User: This site on a phage tail protein is mostly helical, with tryptophans and leucines set among polar and acidic side chains. How does a nanobody cover the greasy parts while accommodating the charges?

The target: MAKKKPDLRALALAPNAGFRSKTVTVPEWGDVTVTLREPSAEAWGHWQAMTLPKEGEEDTTLSIAEKTHRNIRGDVVLFIDVLRDENGDPVFTEDDIDTVADIYGPVHSRLLHQALELMASQADAEKK

The starting nanobody: EVQLVESGGGLVQAGGSLRLSCVASGITKGLLAMAWYRQPPGNERDWVATIAGELTRYADSVKGRFTVSRDNAKNTLYLQMNSLEPEDTATYYCWDYFSDIWGQGTLVTVSS

Predicted starting complex, target first:
Amino acid sequence: MAKKKPDLRALALAPNAGFRSKTVTVPEWGDVTVTLREPSAEAWGHWQAMTLPKEGEEDTTLSIAEKTHRNIRGDVVLFIDVLRDENGDPVFTEDDIDTVADIYGPVHSRLLHQALELMASQADAEKK
Amino acid sequence: EVQLVESGGGLVQAGGSLRLSCVASGITKGLLAMAWYRQPPGNERDWVATIAGELTRYADSVKGRFTVSRDNAKNTLYLQMNSLEPEDTATYYCWDYFSDIWGQGTLVTVSS
């Protein structure tokens, strides 16, 4: 029996249907495969809350250590949003921010950067 | 290497308008997460506006008067400033989050 294909409604409603994504292998993690997607608008909102002052706050009042801690958490908020398992499901949630921030390093930064490249590809196309 | 160059500052009467430009070079991934800051004379640098992904946000003091935008074809970030007030007098800086690079600034003076 032929199954119905394509089911356009189901495809369009899939959790990551609105995002570009790519699959990468992470050698440092035993060659696991993960999916990276571009950051959501919600993630950018959380990033702003973590990294930029609101009205009445002055960025220059923070120590260097405080600024570094804030910027790592901004990166982590984006990282958590872009990192997906092979099925496109989140690996971490917002409850994990502190845990991920404590171990955030060059491998995590590389993966975030690779996800952000998906946005740059669209920006490059728009320049044409 | 990332470089940011602001322009468009100058002397303007209260109630007037200016458009600031920030031309970015060395950014190969597009204008992903950028902000405008300003430093009034004798004061600290204050946040003005952010553009990140599709998000735009503004300090309450400029909301409704200033608009941040970008032109990916020109690799340029803009700040449209309307209904300028003497309190808007400052050196305006653009900033790129991922490179942590600042421009050298452009001076805006609003006369009463």
């Amino acid at each position: 029996m032929a199954k119905k294909k394509p089911d356009l409604r189901a495809l369009a409603l899939a959790p990551n249907a609105g995002f570009r994504s790519k699959t990468v292998t992470v050698p440092e993690w035993g060659d696991v495969t993960v999916t990276l997607r571009e950051p959501s608008a919600e993630a950018w909102g959380h990033w702003q809350a973590m990294t930029l002052p609101k009205e009445g706050e002055e960025d220059t009042t923070l120590s260097i250590a405080e600024k570094t801690h804030r910027n790592i958490r901004g990166d982590v908020v984006l990282f958590i949003d872009v990192l997906r398992d092979e099925n496109g499901d989140p690996v971490f949630t917002e409850d994990d921010i502190d845990t991920v921030a404590d171990i955030y390093g060059p491998v995590h930064s590389r993966l975030l950067h690779q996800a952000l490249e998906l946005m740059a590809s669209q920006a490059d196309a728009e320049k044409k | 290497e990332v470089q940011l160059v602001e322009s468009g500052g100058g002397l303007v009467q209260a109630g007037g308008s200016l458009r600031l430009s920030c031309v970015a070079s060395g950014i190969t991934k597009g204008l992903l997460a950028m902000a405008w800051y300003r430093q009034p004379p004798g004061n600290e640098r204050d946040w003005v506006a952010t553009i990140a992904g599709e998000l735009t946000r503004y300090a309450d003091s400029v909301k409704g008067r200033f608009t941040v935008s970008r032109d990916n074809a020109k690799n340029t970030l803009y700040l449209q400033m309307n209904s300028l007030e003497p309190e808007d007098t400052a050196t305006y800086y653009c900033w790129d989050y991922f490179s942590d690079i600042w421009g050298q600034g452009t001076l805006v003076t609003v006369s009463s």

Expert: It has to match both shape and polarity. All structures and changes in binding here are computed, not measured. Numbering runs sequentially along each chain, without an antibody scheme, and mutations are always in the binder.

User: L32 in CDR1 rests on target M119, and A52 in CDR2 on target W44 and W47. Assess whether L32F with A52I damages binding.

Expert: It does; predicted binding suffers badly, and no reliable pose emerges. Isoleucine may crowd the tryptophans, though either mutation could be responsible.

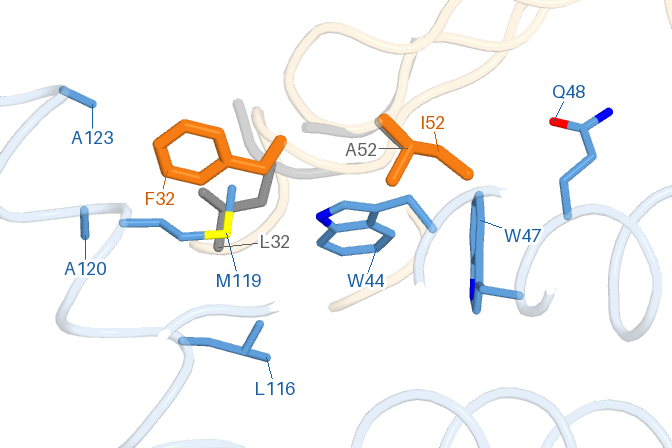
L32F and A52I overlaid on the starting pose near target W44, W47 and M119, with old side chains gray, new ones orange and target residues blue. These views use one predicted model apiece and draw its polar contacts as dashes; only those that persist from model to model count as bonds in the text.

User: In CDR2, G53 grazes target W44 and M119, and R57 lies against target Q48. Does G53M with R57Q leave binding intact?

Expert: No, the pair impairs modelled binding. M53 settles against target W44 and M119, Q57 still meets Q48, and binder F98 gains target H113. These contacts don't explain the loss.

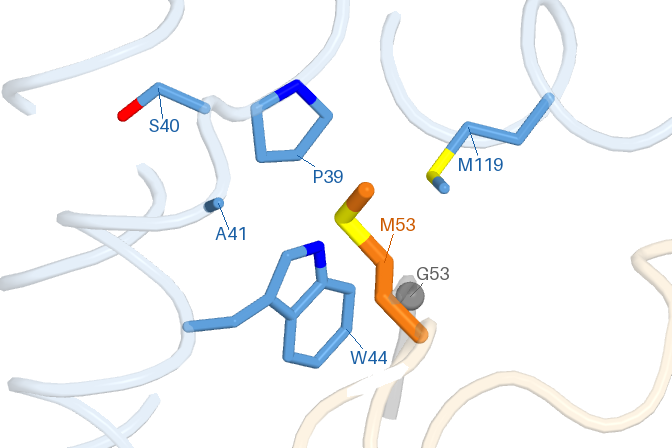
G53M beside target W44 and M119.

User: What happens when the binder carries G53L and R57D at those same contacts?

Expert: Binding probably deteriorates sharply, with no dependable pose. The loop may need glycine's flexibility, but the charge reversal at 57 clouds that inference.

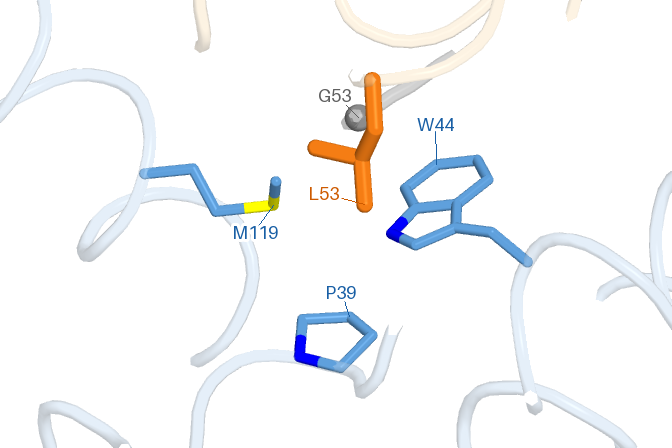
G53L near target P39, W44 and M119.

User: Y97 in CDR3 lies against target W47 and T51, hydrogen bonding to D75 and the backbone of N71 and D75. L32 touches target M119. Would L32I with Y97G be worth keeping?

Expert: No, predicted binding declines steeply, and the placement is uncertain. Glycine removes both ring and hydroxyl, a plausible cause, though not an isolated one.

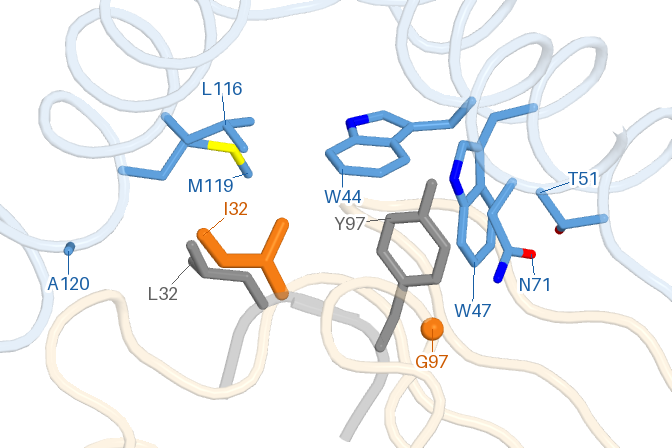
Y97G and L32I with target W47, T51, N71 and M119.

User: K29 in CDR1 brushes target H113, E117 and A120, while A33 and A52 sit on target W44 and W47. Is this binder improved by K29I, A33S and A52G?

Expert: It appears not; predicted binding is far worse, without a credible pose. Making one alanine polar and trimming the other may spoil a snug fit against the tryptophans.

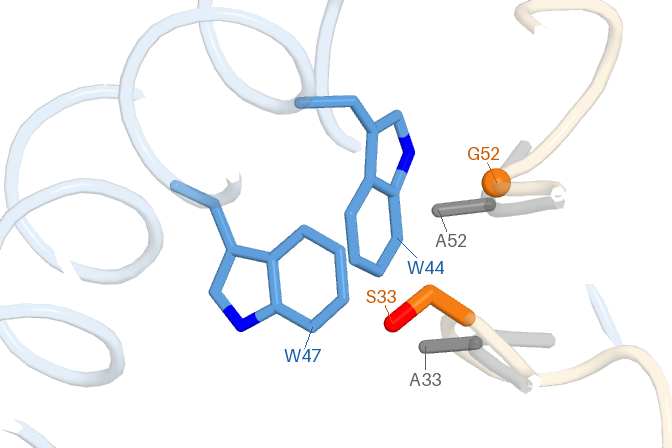
A33S and A52G overlaid on the starting pose beside target W44 and W47.

User: Assess whether A52F with R57D damages binding, given that A52 meets the target's tryptophans and R57 its Q48.

Expert: It does; computed binding suffers heavily, and no convincing complex forms. A phenyl ring may not fit where a methyl group does, but the pair can't be separated.

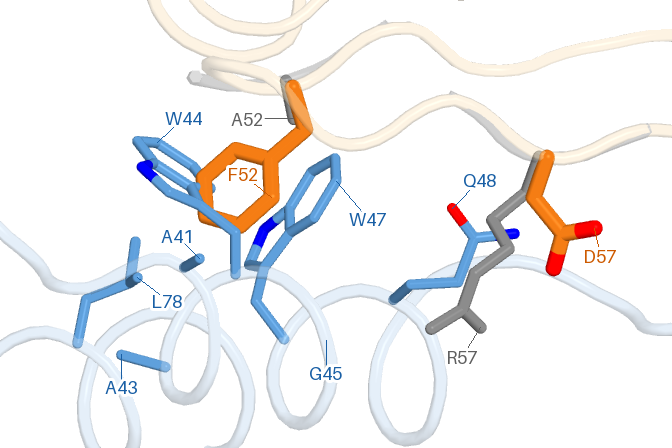
A52F and R57D overlaid on the starting pose near target W44, W47 and Q48.

User: K29 skims target H113, E117 and A120, G53 skims W44 and M119, and A33 rests on both tryptophans. Do K29F, A33G and G53Y leave binding intact?

Expert: No, they impair predicted binding. F29 covers target H113, L116 and E117, and Y53 covers W44 and M119. Binder L32 and A52 also gain contacts, but G33 only grazes target W47. Losing that methyl group may outweigh the added packing.

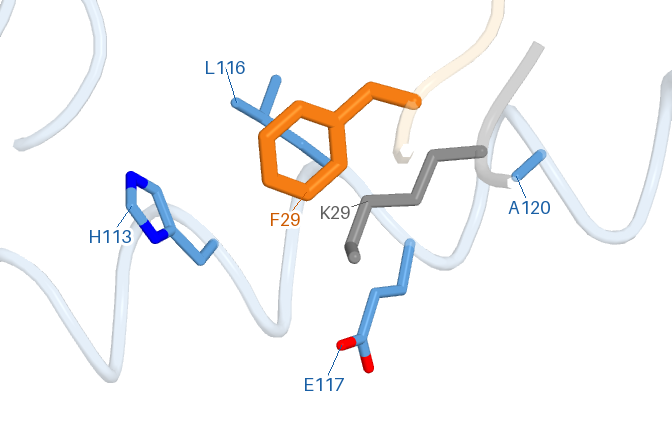
K29F beside target H113, L116 and E117.

User: In CDR1, T28 is in faint contact with target D124, and G30 with A120 and A123. What happens with T28S and G30L?

Expert: Binding probably stays level. L30 leans on target A120, while S28 has no lasting contact. This edge seems to contribute little, and neither mutation is kept.

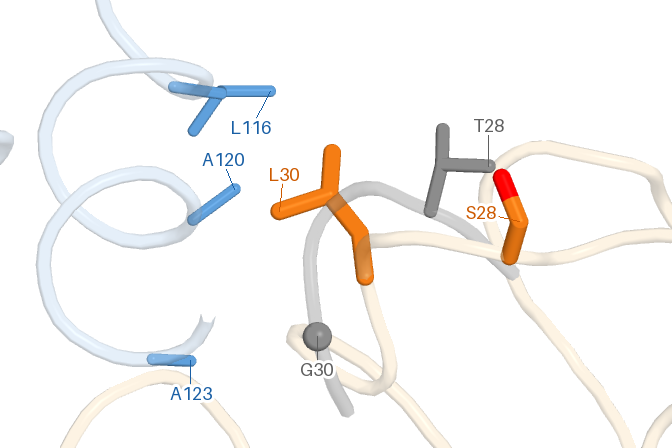
G30L and T28S near target A120 and A123.

User: G30 borders target A120 and A123, L55 in CDR2 rests on W44, and Y97 bridges W47 and D75. Would G30H, L55E and Y97V be worth adopting?

Expert: No, modelled binding declines greatly, leaving no trustworthy pose. Glutamate puts charge by a tryptophan, and valine can't replace tyrosine's hydrogen bonds; either could be costly.

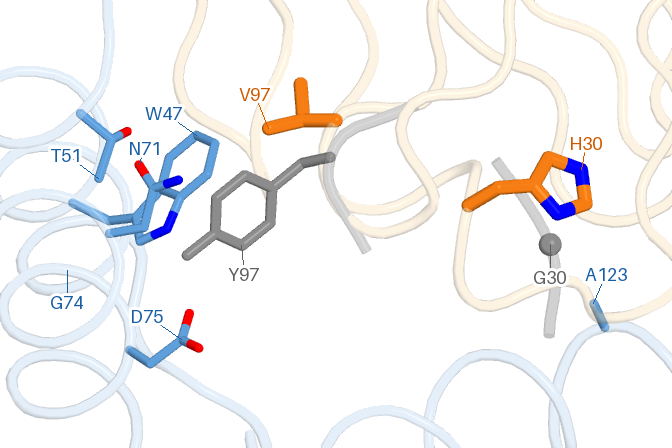
Y97V and G30H with target W47, N71, D75 and A123.

User: F98 in CDR3 nestles against target W44, L78 and L116, A52 meets the tryptophans, and K29 skirts H113. Is the binder improved by K29I, A52M and F98Y?

Expert: It appears not; predicted binding worsens greatly, and the pose is unresolved. The added hydroxyl may suit those greasy neighbours poorly, or methionine may overfill position 52.

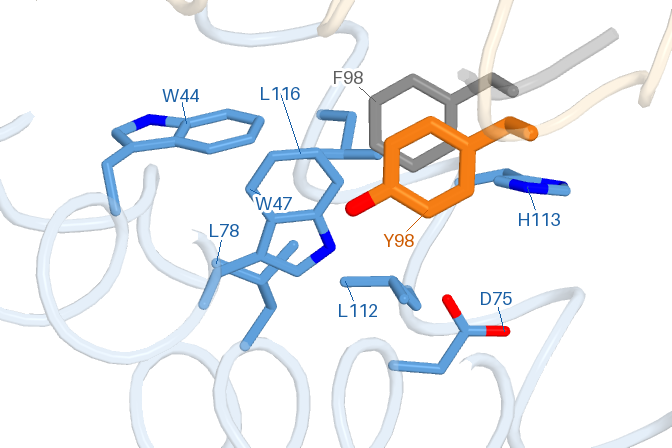
F98Y among target W44, L78 and L116.

User: Assess whether G30N with Y97L damages binding. G30 lies near target A120, and Y97 engages W47, T51, N71 and D75.

Expert: It does; predicted binding suffers severely, with no reliable placement. Since position 30 tolerates leucine, I suspect the lost tyrosine, although asparagine isn't tested alone.

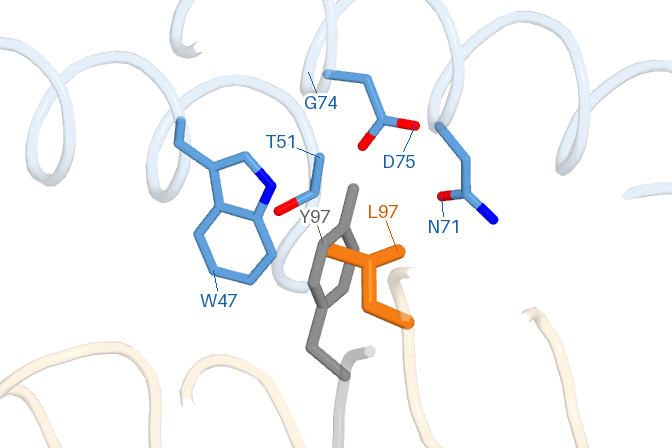
Y97L beside target W47, N71 and D75.

User: K29 lightly touches target H113, E117 and A120, and R57 lies on Q48. Does K29R with R57N leave binding intact?

Expert: Yes, and it improves predicted binding, so both enter the running best. R29 rests on target H113, and N57 hydrogen bonds to Q48. Binder A59 and S61 also reach target E55, the serine through hydrogen bonds. Pairing amides may help, but the credit is shared.

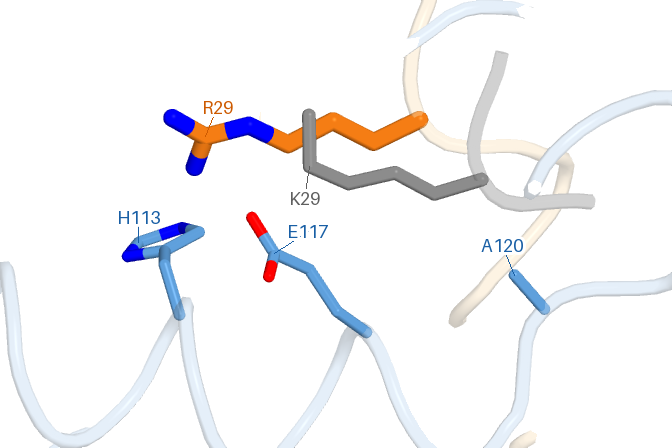
K29R near target H113, E117 and A120.

User: Now L32 touches target L116 and M119, L55 touches W44, and N57 bonds to Q48. What happens with L32Y, L55Y and N57D?

Expert: Binding probably improves, and all three join the running best. The pose shifts: Y32 lies on target L116 and E117, while Y55 spans W44, G45 and Q48 and hydrogen bonds to Q48. D57 hardly reaches Q48, binder A52 loses target W47, and binder F98 loses target W44. Tyrosines plausibly suit these partly polar surfaces. Evidently D57, present in earlier losing mutants, is tolerable here.

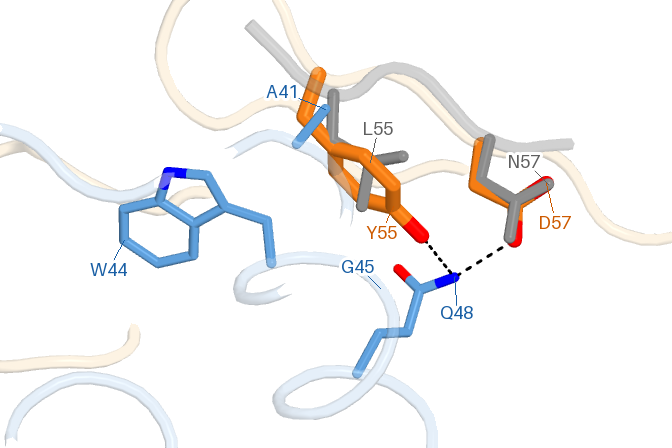
L55Y and N57D beside target W44, G45 and Q48.

User: Y32 covers target L116 and E117, and A52 still meets W44. Would Y32I with A52R be worth keeping?

Expert: No, computed binding declines drastically, and no firm pose remains. Arginine may be too large for position 52, and the ring at 32 is gone too.

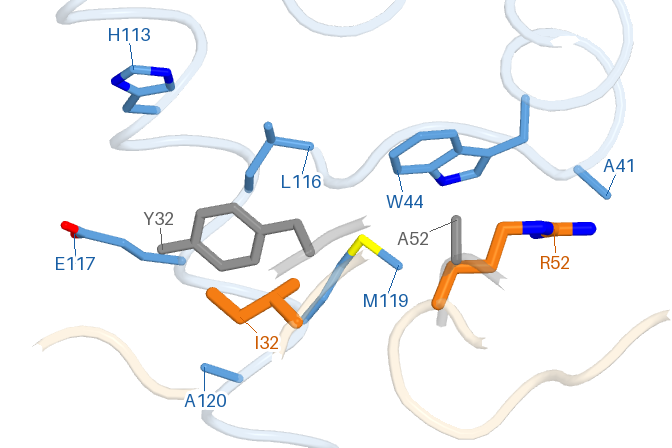
Y32I and A52R near target W44, L116 and E117.

User: G53 grazes target M119, Y55 lies along W44 and G45 and bonds to Q48, and F98 touches H113 and L116. Is the binder improved by G53L, Y55F and F98H?

Expert: It appears not; predicted binding worsens. In a shifted pose, L53 reaches target L116 and M119, F55 keeps W44 and Q48 without the hydrogen bond, and H98 trades its packing for a backbone hydrogen bond with N71. The framework gains target P53 and E58, but binder Y32 loses target E117 and binder A33 loses target W44. The peripheral gains may not repay the central losses.

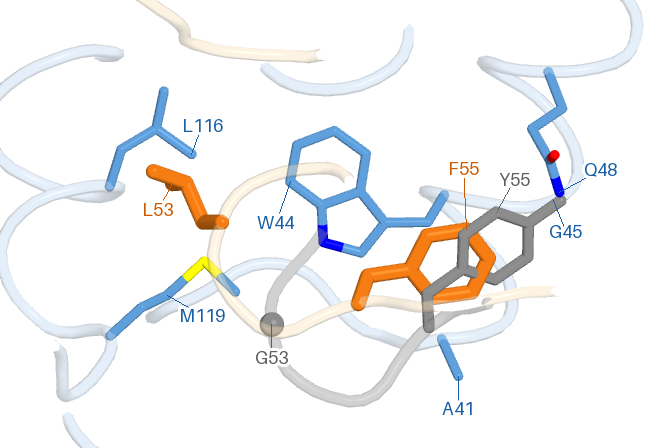
Y55F and G53L with target W44, Q48, L116 and M119.

User: Y32 meets target L116 and E117, G53 skims M119, and Y97 lies on W47, T51 and N71, bonding to D75 and the N71 backbone. Assess whether Y32F, G53D and Y97K damage binding.

Expert: They do; predicted binding suffers greatly. The pose moves, with F32 on target L116, M119 and A120, and D53 on M119, close to the like charge of E38. K97 touches target W47 and forms a salt bridge with D75, but binder A33 and T50 lose target W47. The salt bridge apparently can't offset the lost packing and possible repulsion.

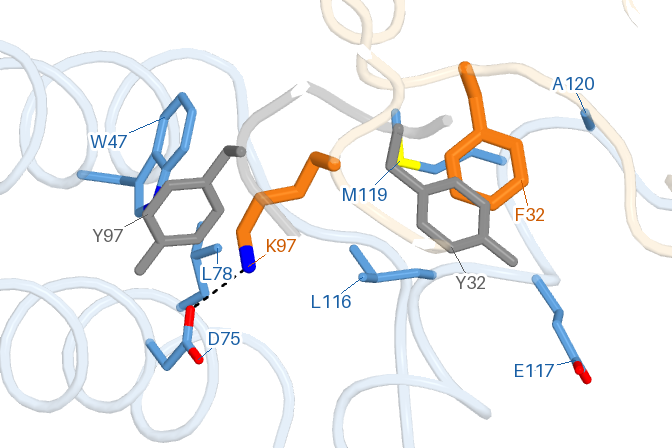
Y97K and Y32F with target W47, D75, L116 and M119.

User: Which design comes out best, and what does this target want?

Expert: The best carries K29R, L32Y, L55Y and R57D, the last by way of asparagine. Its predicted binding is far better than the start's, with moderate confidence in the interface.

Its sequence: EVQLVESGGGLVQAGGSLRLSCVASGITRGLYAMAWYRQPPGNERDWVATIAGEYTDYADSVKGRFTVSRDNAKNTLYLQMNSLEPEDTATYYCWDYFSDIWGQGTLVTVSS

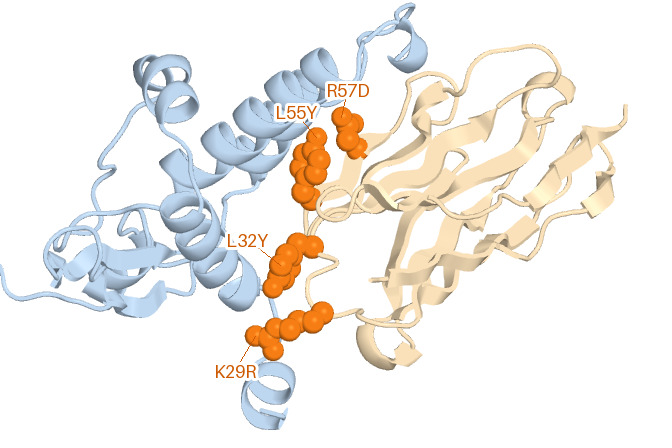
The whole final complex, with the target pale blue, the binder pale orange and side chains that differ from the start as orange spheres.

Every mutant combines mutations, so single positions are judged by inference. The predictions favor small residues against the target's tryptophans: binder A33 on W44 and W47, and A52 on W44, with T50 alongside hydrogen bonding to target Q48. Around them they favor aromatics: Y97 to cover target W47 and bond to N71 and D75, Y55 for target W44 and Q48, Y32 for target L116 and E117, and F98 for target H113 and L116.

Binder positions 28 and 30 look more forgiving, and the separate value of R29 and D57 is unclear. Binder E44 and D60 remain near the like charges of target E58 and E55, an untested concern. The predictions argue against replacing A33, A52, G53, Y97 or F98, since every mutant that does so fares worse, even when it adds contacts.